# Nanobody variants against N-acylneuraminate cytidylyltransferase

The target was N-acylneuraminate cytidylyltransferase from Pseudomonadota.

Target sequence: MSRTLAVIPARAGSKRVPGKNTRIFAGKPLVQWTLEFACAYQGFDEVLLSTDCEDSAVIASVCGKPVPWMRPPELAGDDAGTVDVVLHALSEYQARGQYFDRVAVLQPTTPFRRTDRWNEAYRLLELGVIAVVGASVACQHPYWTYWIGNMGAMSPCFPGKSTLRSQDLPAAATINGALYWIDVSVLRQARTLTPEGVHAVLLDDALESIDIDTEDDWVHAEQALLAAGVLK

Starting nanobody, numbered sequentially: EVQLVESGGRLVRTGGSLRLSCAASGLTPSSYVMSWFRQAPGKEREVVADIFYGTGVIWHADFVKGRFTISRDNAKNTVYLQMNSLKPEDTAVYYCARFKSQPPTPTPHWGQGTQVTVSS

Structure prediction before any mutation:
């Protein structure tokens, strides 16, 4: 039976929205939305909040998933990568006798999630797919993009493709950071959440596009949840 | 610039022991994991072991568990791989690697490799 660790990376520092993960978003701390989803989702065998913030760790305890260790200071800096954080967590669990076949990453900045998307990712993994990511249909098709040079000179990013009509374009998407689920052996080998062989689950619900990086994102996201009837 | 130089590879007999060294220079404080990989002839490079800077947490691949031990000497900026109970299947070029995870792709730094040959 495949065992999944769900990792929620939530460091204290946020330059654009101070205290982002513990600040009240639509009625509860931002990180709590992600913790509640992860704790309720039946496809995760263990949930780790990876944080250097004691307030976030308290929220995890209230959600029934007390933090077994605080994120090391070496992994809490602005230049610490999510992959390093996840690999460290997997190795810490292994040193404690707990093994996982897969790891999922749930970022608190994408607080709205649908269970059916994670079920679709699970089905792909069970069919032998080694890594699944959440993706959005590309807003601007990459074949229609250009490099901008001196004095506004333009050249196509994909020469020979820039004049295709919209009906002739192949499907294109961008990875949105909302869903990662990957084989641990693949992550250890490739050191990326987007290895060769990665597959997409397309996230086309307007609420799933919420990704909070700025104060404007925050305000817009709360308004969108209210308009959709998710808030009281 | 990061430079990684492996040494210590040689011919050994089955059941023998060997210690590999990886001398690192040009390191930045933000490097969080040092690794050993290996590549046998005709095969893809495969991860052997990790050691995390600062915490000292280690990990070994199952195929070497109990036989190989990764360690480091921070004063010398050197990572070691102690290899015991060597088997012919361990014959490979061994690479020291340093990864800094950055979206969208990691930035690996590889050493030149050191050959380990295990004779029957």
């Amino acid at each position: 039976m495949s065992r999944t660790l769900a990792v929620i990376p939530a460091r204290a520092g946020s330059k654009r929205v101070p205290g982002k993960n513990t600040r009240i978003f639509a009625g509860k701390p931002l990180v709590q939305w992600t913790l509640e989803f992860a704790c309720a989702y039946q496809g995760f065998d263990e949930v780790l909040l990876s944080t250097d913030c004691e307030d976030s760790a308290v929220i995890a305890s209230v959600c029934g998933k007390p933090v077994p260790w605080m994120r090391p200071p070496e992994l809490a800096g602005d230049d610490a990568g999510t992959v390093d954080v996840v690999l460290h967590a997997l190795s810490e669990y292994q040193a404690r006798g707990q093994y996982f076949d897969r790891v999922a990453v749930l970022q608190p900045t994408t607080p709205f999630r649908r269970t059916d998307r994670w079920n679709e990712a699970y089905r792909l993994l069970e069919l032998g797919v080694i890594a699944v990511v959440g993706a959005s249909v590309a807003c601007q098709h990459p074949y229609w993009t250009y490099w901008i040079g001196n004095m506004g000179a333009m050249s196509p990013c994909f020469p020979g493709k820039s004049t295709l009509r919209s009906q002739d374009l192949p499907a294109a998407a961008t990875i949105n950071g909302a869903l990662y689920w990957i084989d641990v052996s693949v992550l250890r080998q490739a050191r990326t959440l987007t290895p060769e062989g990665v597959h997409a689950v397309l996230l086309d619900d307007a609420l799933e596009s919420i990704d909070i990086d700025t104060e404007d994102d925050w305000v817009h996201a709360e308004q969108a949840l209210l308009a959709a009837g998710v808030l009281k | 610039e990061v430079q990684l130089v492996e040494s210590g590879g040689r011919l050994v007999r089955t059941g023998g022991s060997l210690r590999l060294s990886c001398a690192a220079s040009g390191l930045t404080p933000s490097s969080y994991v040092m690794s050993w990989f290996r590549q046998a002839p005709g095969k893809e490079r495969e991860v052997v072991a990790d050691i995390f800077y600062g915490t000292g947490v280690i990990w070994h691949a199952d195929f070497v568990k109990g036989r190989f031990t990764i360690s480091r000497d921070n004063a010398k900026n050197t990572v070691y791989l102690q290899m015991n109970s060597l088997k012919p299947e361990d014959t490979a070029v061994y690479y020291c690697a340093r990864f800094k995870s950055q979206p969208p792709t990691p930035t690996p730094h590889w050493g030149q490799g050191t050959q380990v040959t295990v004779s029957s």

All structures and binding changes were predicted by a model, not measured.

## CDR3 and CDR1 around target D84 and R191

The first design combined F99→Q and S101→Y in the nanobody's CDR3, where F99 had rested against target R191 and S101 against target V83. The calculation strongly disfavored the pair, so the starting sequence remained the reference for comparison. Q99 hydrogen-bonded to the backbone of target R191, and Y101 lay against target G81. Losing a ring beside the arginine or crowding a small residue's site could explain the result.

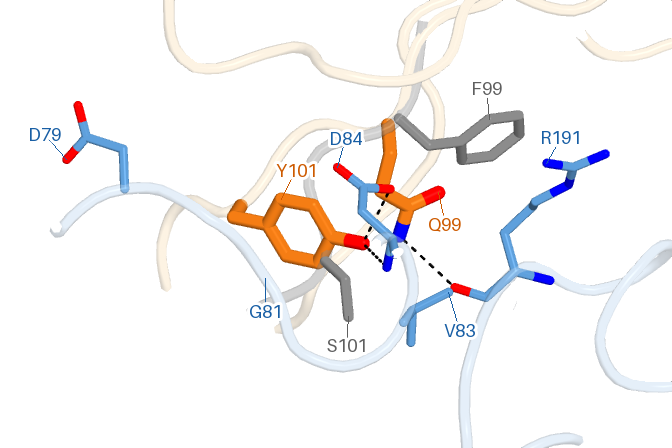
F99→Q and S101→Y near target G81, V83 and R191, with the old binder overlaid on the new pose (old side chains gray, new ones orange, target residues blue). Each close-up shows one of several predicted models, with close polar atoms joined by dashes; some don't hold up in repeat predictions, and the text doesn't count them.

In CDR1, V33→W replaced a valine that only grazed target D84 and R191. This design outperformed the start in silico and became the reference. W33 hydrogen-bonded to target D84 and packed against L87 and H88, while binder S35 gained a hydrogen bond to target R191. The indole probably helped by reaching a helix the valine had hardly engaged.

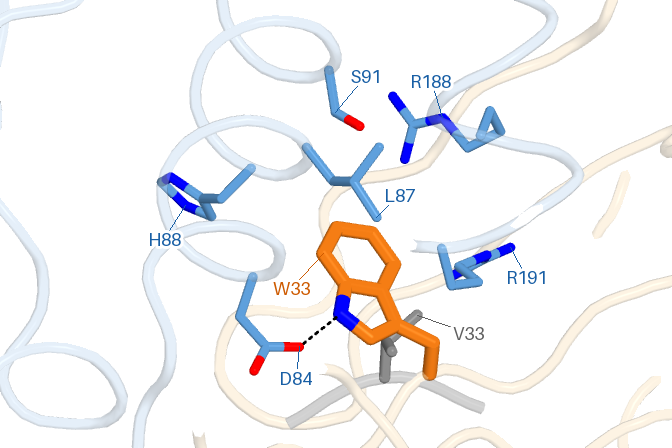
V33→W beside target D84, L87, H88 and R191.

Next, T105→Q altered a CDR3 residue in marginal contact with target R191. Predicted binding hardly moved, and the reference was kept. The glutamine found no lasting partner, suggesting that its extra length added nothing.

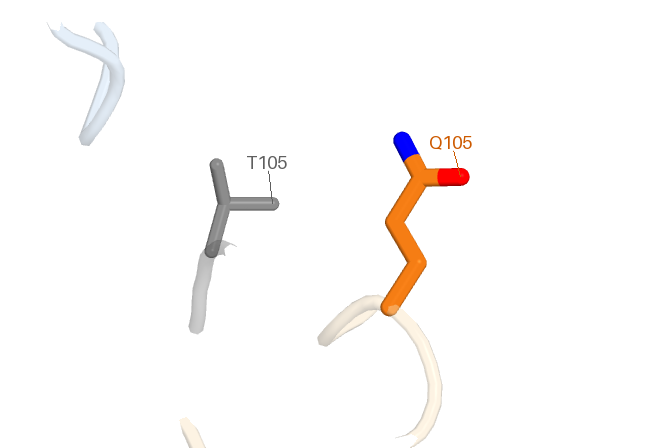
T105→Q, with the old binder overlaid on the new pose and no target residue near enough to draw.

W33→L and Y53→P came together. W33 had engaged target D84, L87 and H88, whereas Y53 in CDR2 had no stable contact. The calculation favored this design, and both mutations were carried forward. In a shifted pose, L33 only brushed the target, but P53 met target E74 and L75, and binder F52 gained contacts with target L87 and S91. A better seat for CDR2 may have outweighed the lost tryptophan contacts, though neither mutation was tested alone.

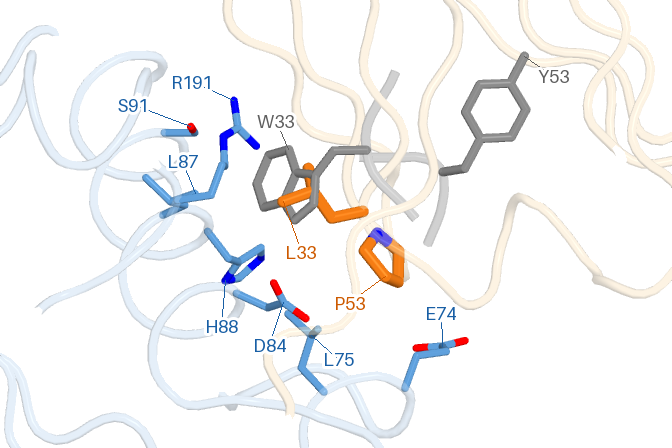
W33→L and Y53→P with target E74, L75, D84, L87 and H88.

## CDR3 and the CDR2 face along the target helix

P106→L and T107→I changed neighbors in CDR3. P106 had lightly touched target R191 and T192, and T107 had no steady partner. The pair was expected to help and became the new reference. L106 packed against target V83, D84 and R191 and formed a backbone-to-backbone hydrogen bond with R191, while I107 made no lasting contact. Leucine offers a larger nonpolar surface and the backbone NH that proline lacks, making it the likelier contributor, although the two effects were not separated.

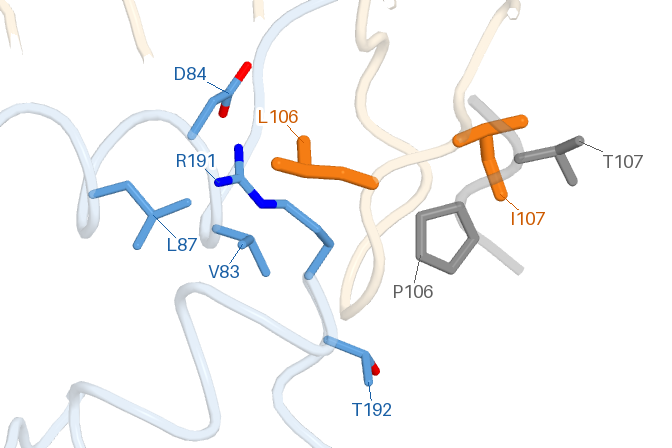
P106→L and T107→I near target V83, D84, R191 and T192.

The next design paired V57→L with P104→F. V57 had lain against target S91 and E92; P104 had touched target Y180, L193 and T194, with its backbone bonded to T192 and L193. The calculation showed no clear preference, so the reference stood. L57 additionally reached target H88, and F104 reached target T82 and Q107, but binder Y32 let go of target D79 and binder D50 of target R188. Gains and losses may have canceled.

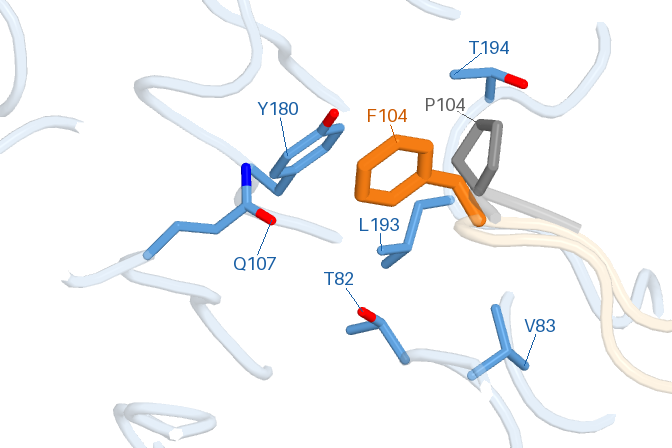
P104→F among target T82, Q107, Y180 and L193.

T55→R and V57→R placed two arginines in CDR2, where T55 had hydrogen-bonded to target E92 and V57 had touched target S91 and E92. The design underperformed by a wide margin in silico and was dropped. The nanobody took a different pose, with R55 unengaged and R57 at target Q42. Despite the nearby glutamate, the original site probably could not accommodate both long, charged side chains.

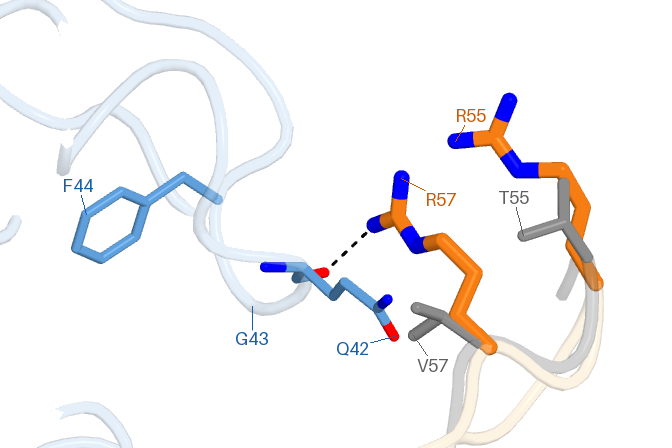
T55→R and V57→R with target Q42, G43 and F44, the old binder overlaid on the new pose.

F52→Y and F99→W kept both positions aromatic. F52 had covered target L87, H88 and S91, and F99 had leaned on target R191. Expected to neither help nor hurt, the pair was not retained. Both new rings kept those partners, and Y52 added hydrogen bonds to target S91 and the L87 backbone. Polar contacts from binder S35 and D50 were lost, perhaps offsetting that gain.

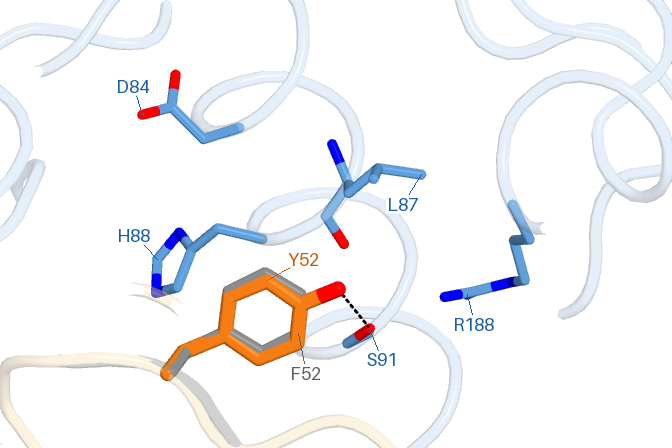
F52→Y beside target L87, H88 and S91.

Another design joined F52→S, at that same helix contact, with L106→K, where leucine had nestled against target V83, D84 and R191. It was expected to hurt binding severely, and the reference stayed. Both new residues only skimmed the surface, and binder Y32 and K100 lost their polar bonds to target D79. Serine is probably too small to replace the ring, and lysine brings positive charge close to target R191; either could have been responsible.

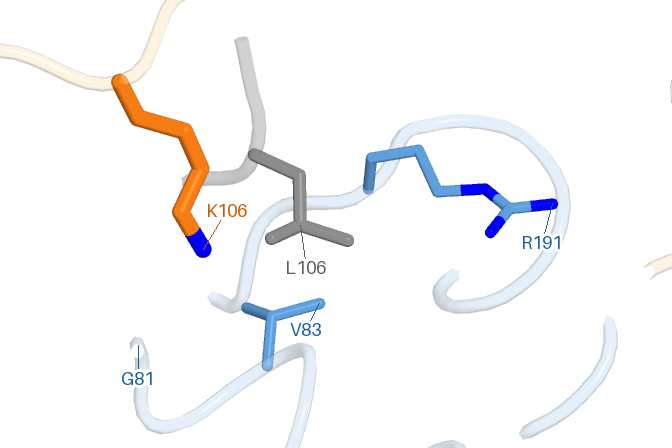
L106→K near target G81, V83 and R191, with the old binder overlaid on the new pose.

## The target loops around D79 and L193

P103→G and P104→F removed adjacent CDR3 prolines. P103 had scarcely reached target G81 and T82, while P104 had sat against target Y180, L193 and T194. In silico the design ran level with the reference and did not replace it. G103 had no steady contact, but F104 preserved the backbone hydrogen bonds to target T192 and L193. Those bonds may have mattered more than proline's rigidity.

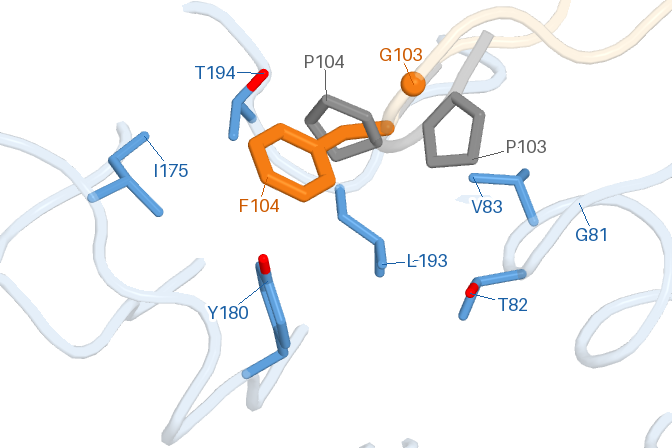
P103→G and P104→F with target G81, T82, Y180 and L193.

Y32→N, at a CDR1 tyrosine bonded to target D79, was combined with P104→A at the target's Y180 and L193 patch. The computed outcome was essentially unchanged, and neither was kept. N32 lost the contact, whereas A104 still touched target L193 and retained its backbone bonds. New hydrogen bonds from binder S101 and P103 may have compensated for the reduced packing.

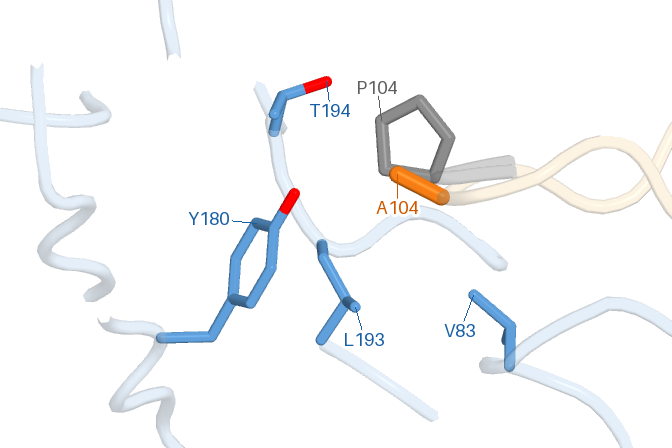
P104→A near target V83, Y180, L193 and T194.

S101→G and P103→A trimmed CDR3. S101 had contacted target D79, A80 and G81, and P103 had grazed target G81 and T82. The calculation was indifferent, leaving the reference in place. G101 kept the backbone bond to target D79, and A103 brushed target T82, so the original side chains seemed dispensable.

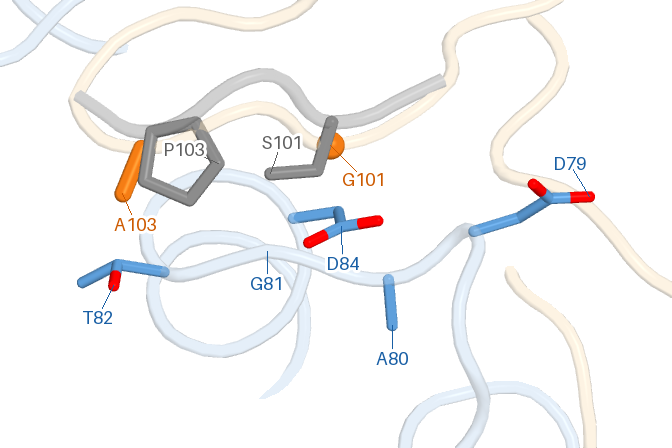
S101→G and P103→A along target D79, A80, G81 and T82.

## Around target R188 and R191

On its own, F99→Y added a hydroxyl to the ring lying against target R191. It performed about like the reference in silico and was set aside. Y99 kept that packing, apparently all that was needed here, although binder S35 lost its bond to target R191 and binder D50 its salt bridge to target R188.

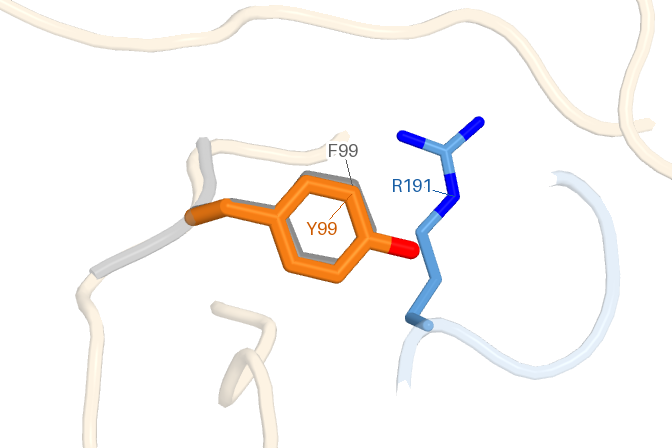
F99→Y beside target R191.

F99→Y was then paired with P103→T, changing both the ring on target R191 and the proline at the edge of target G81 and T82. No real change in binding was predicted, and the reference held. Y99 again met the arginine, and T103 hydrogen-bonded to the backbone of target T82. Binder P104 lost contact with target Y180, possibly balancing the new bond.

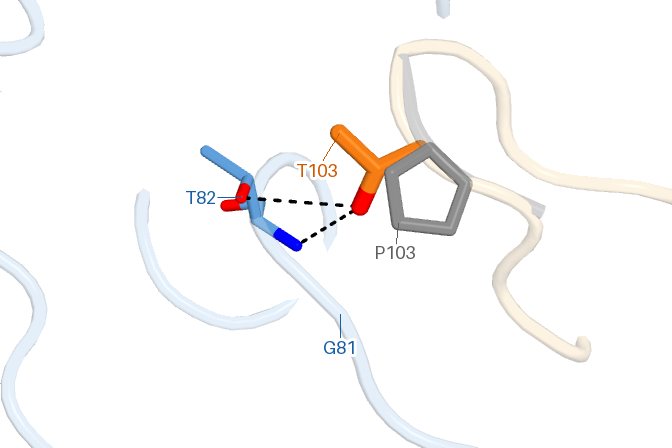
P103→T near target G81 and T82.

D50→S accompanied P104→A. In CDR2, D50 had formed salt bridges with target R188 and R191, while P104 had covered target Y180, L193 and T194. This design was heavily disfavored by the calculation and was not adopted. The model could not place the nanobody reliably, leaving no contacts to interpret. Because P104→A had been tolerated in another pairing, losing the negative charge was the likelier cause.

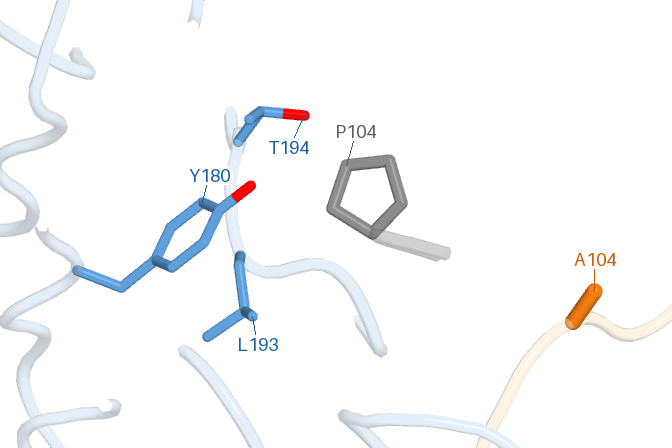
P104→A with target Y180, L193 and T194, the variant overlaid on the reference pose.

## The whole interface

The best design overall carried V33→L, Y53→P, P106→L and T107→I. It far outperformed the start in silico, with a confidently predicted interface.

Final sequence: EVQLVESGGRLVRTGGSLRLSCAASGLTPSSYLMSWFRQAPGKEREVVADIFPGTGVIWHADFVKGRFTISRDNAKNTVYLQMNSLKPEDTAVYYCARFKSQPPTLIPHWGQGTQVTVSS

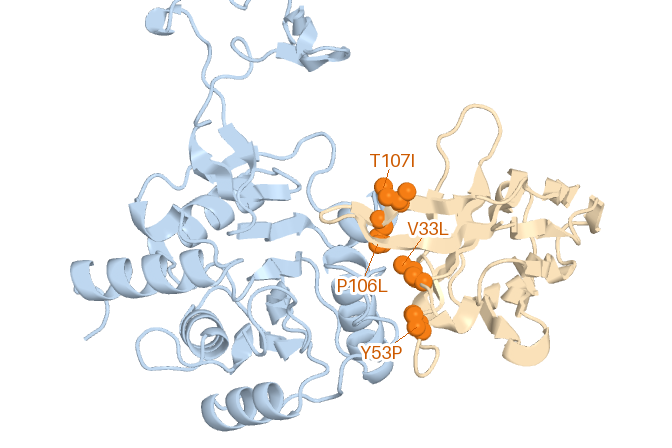
The final complex, with the target pale blue, the binder pale orange and side chains that differ from the start as orange spheres.

The predictions favored a binder that surrounded target R191 with an acidic residue at 50, an aromatic ring at 99 (F, Y or W) and leucine at 106. The salt bridge from D50 to target R188 appeared more expendable. Along the target helix and its preceding loop, they favored an aromatic residue at binder position 52, compact uncharged residues at 55 and 57, and proline at 53 together with leucine at 33.

In CDR3, backbone hydrogen bonds seemed to count for more than side-chain identity at 104, which accepted P, A or F, and at 101, which accepted S or G. Position 103 was also permissive. The changes to avoid, each seen only as part of a pair, were removing the charge at 50, replacing the rings at 52 or 99 with nonaromatic polar residues, adding bulk at 101, and placing positive charge at 55, 57 or 106.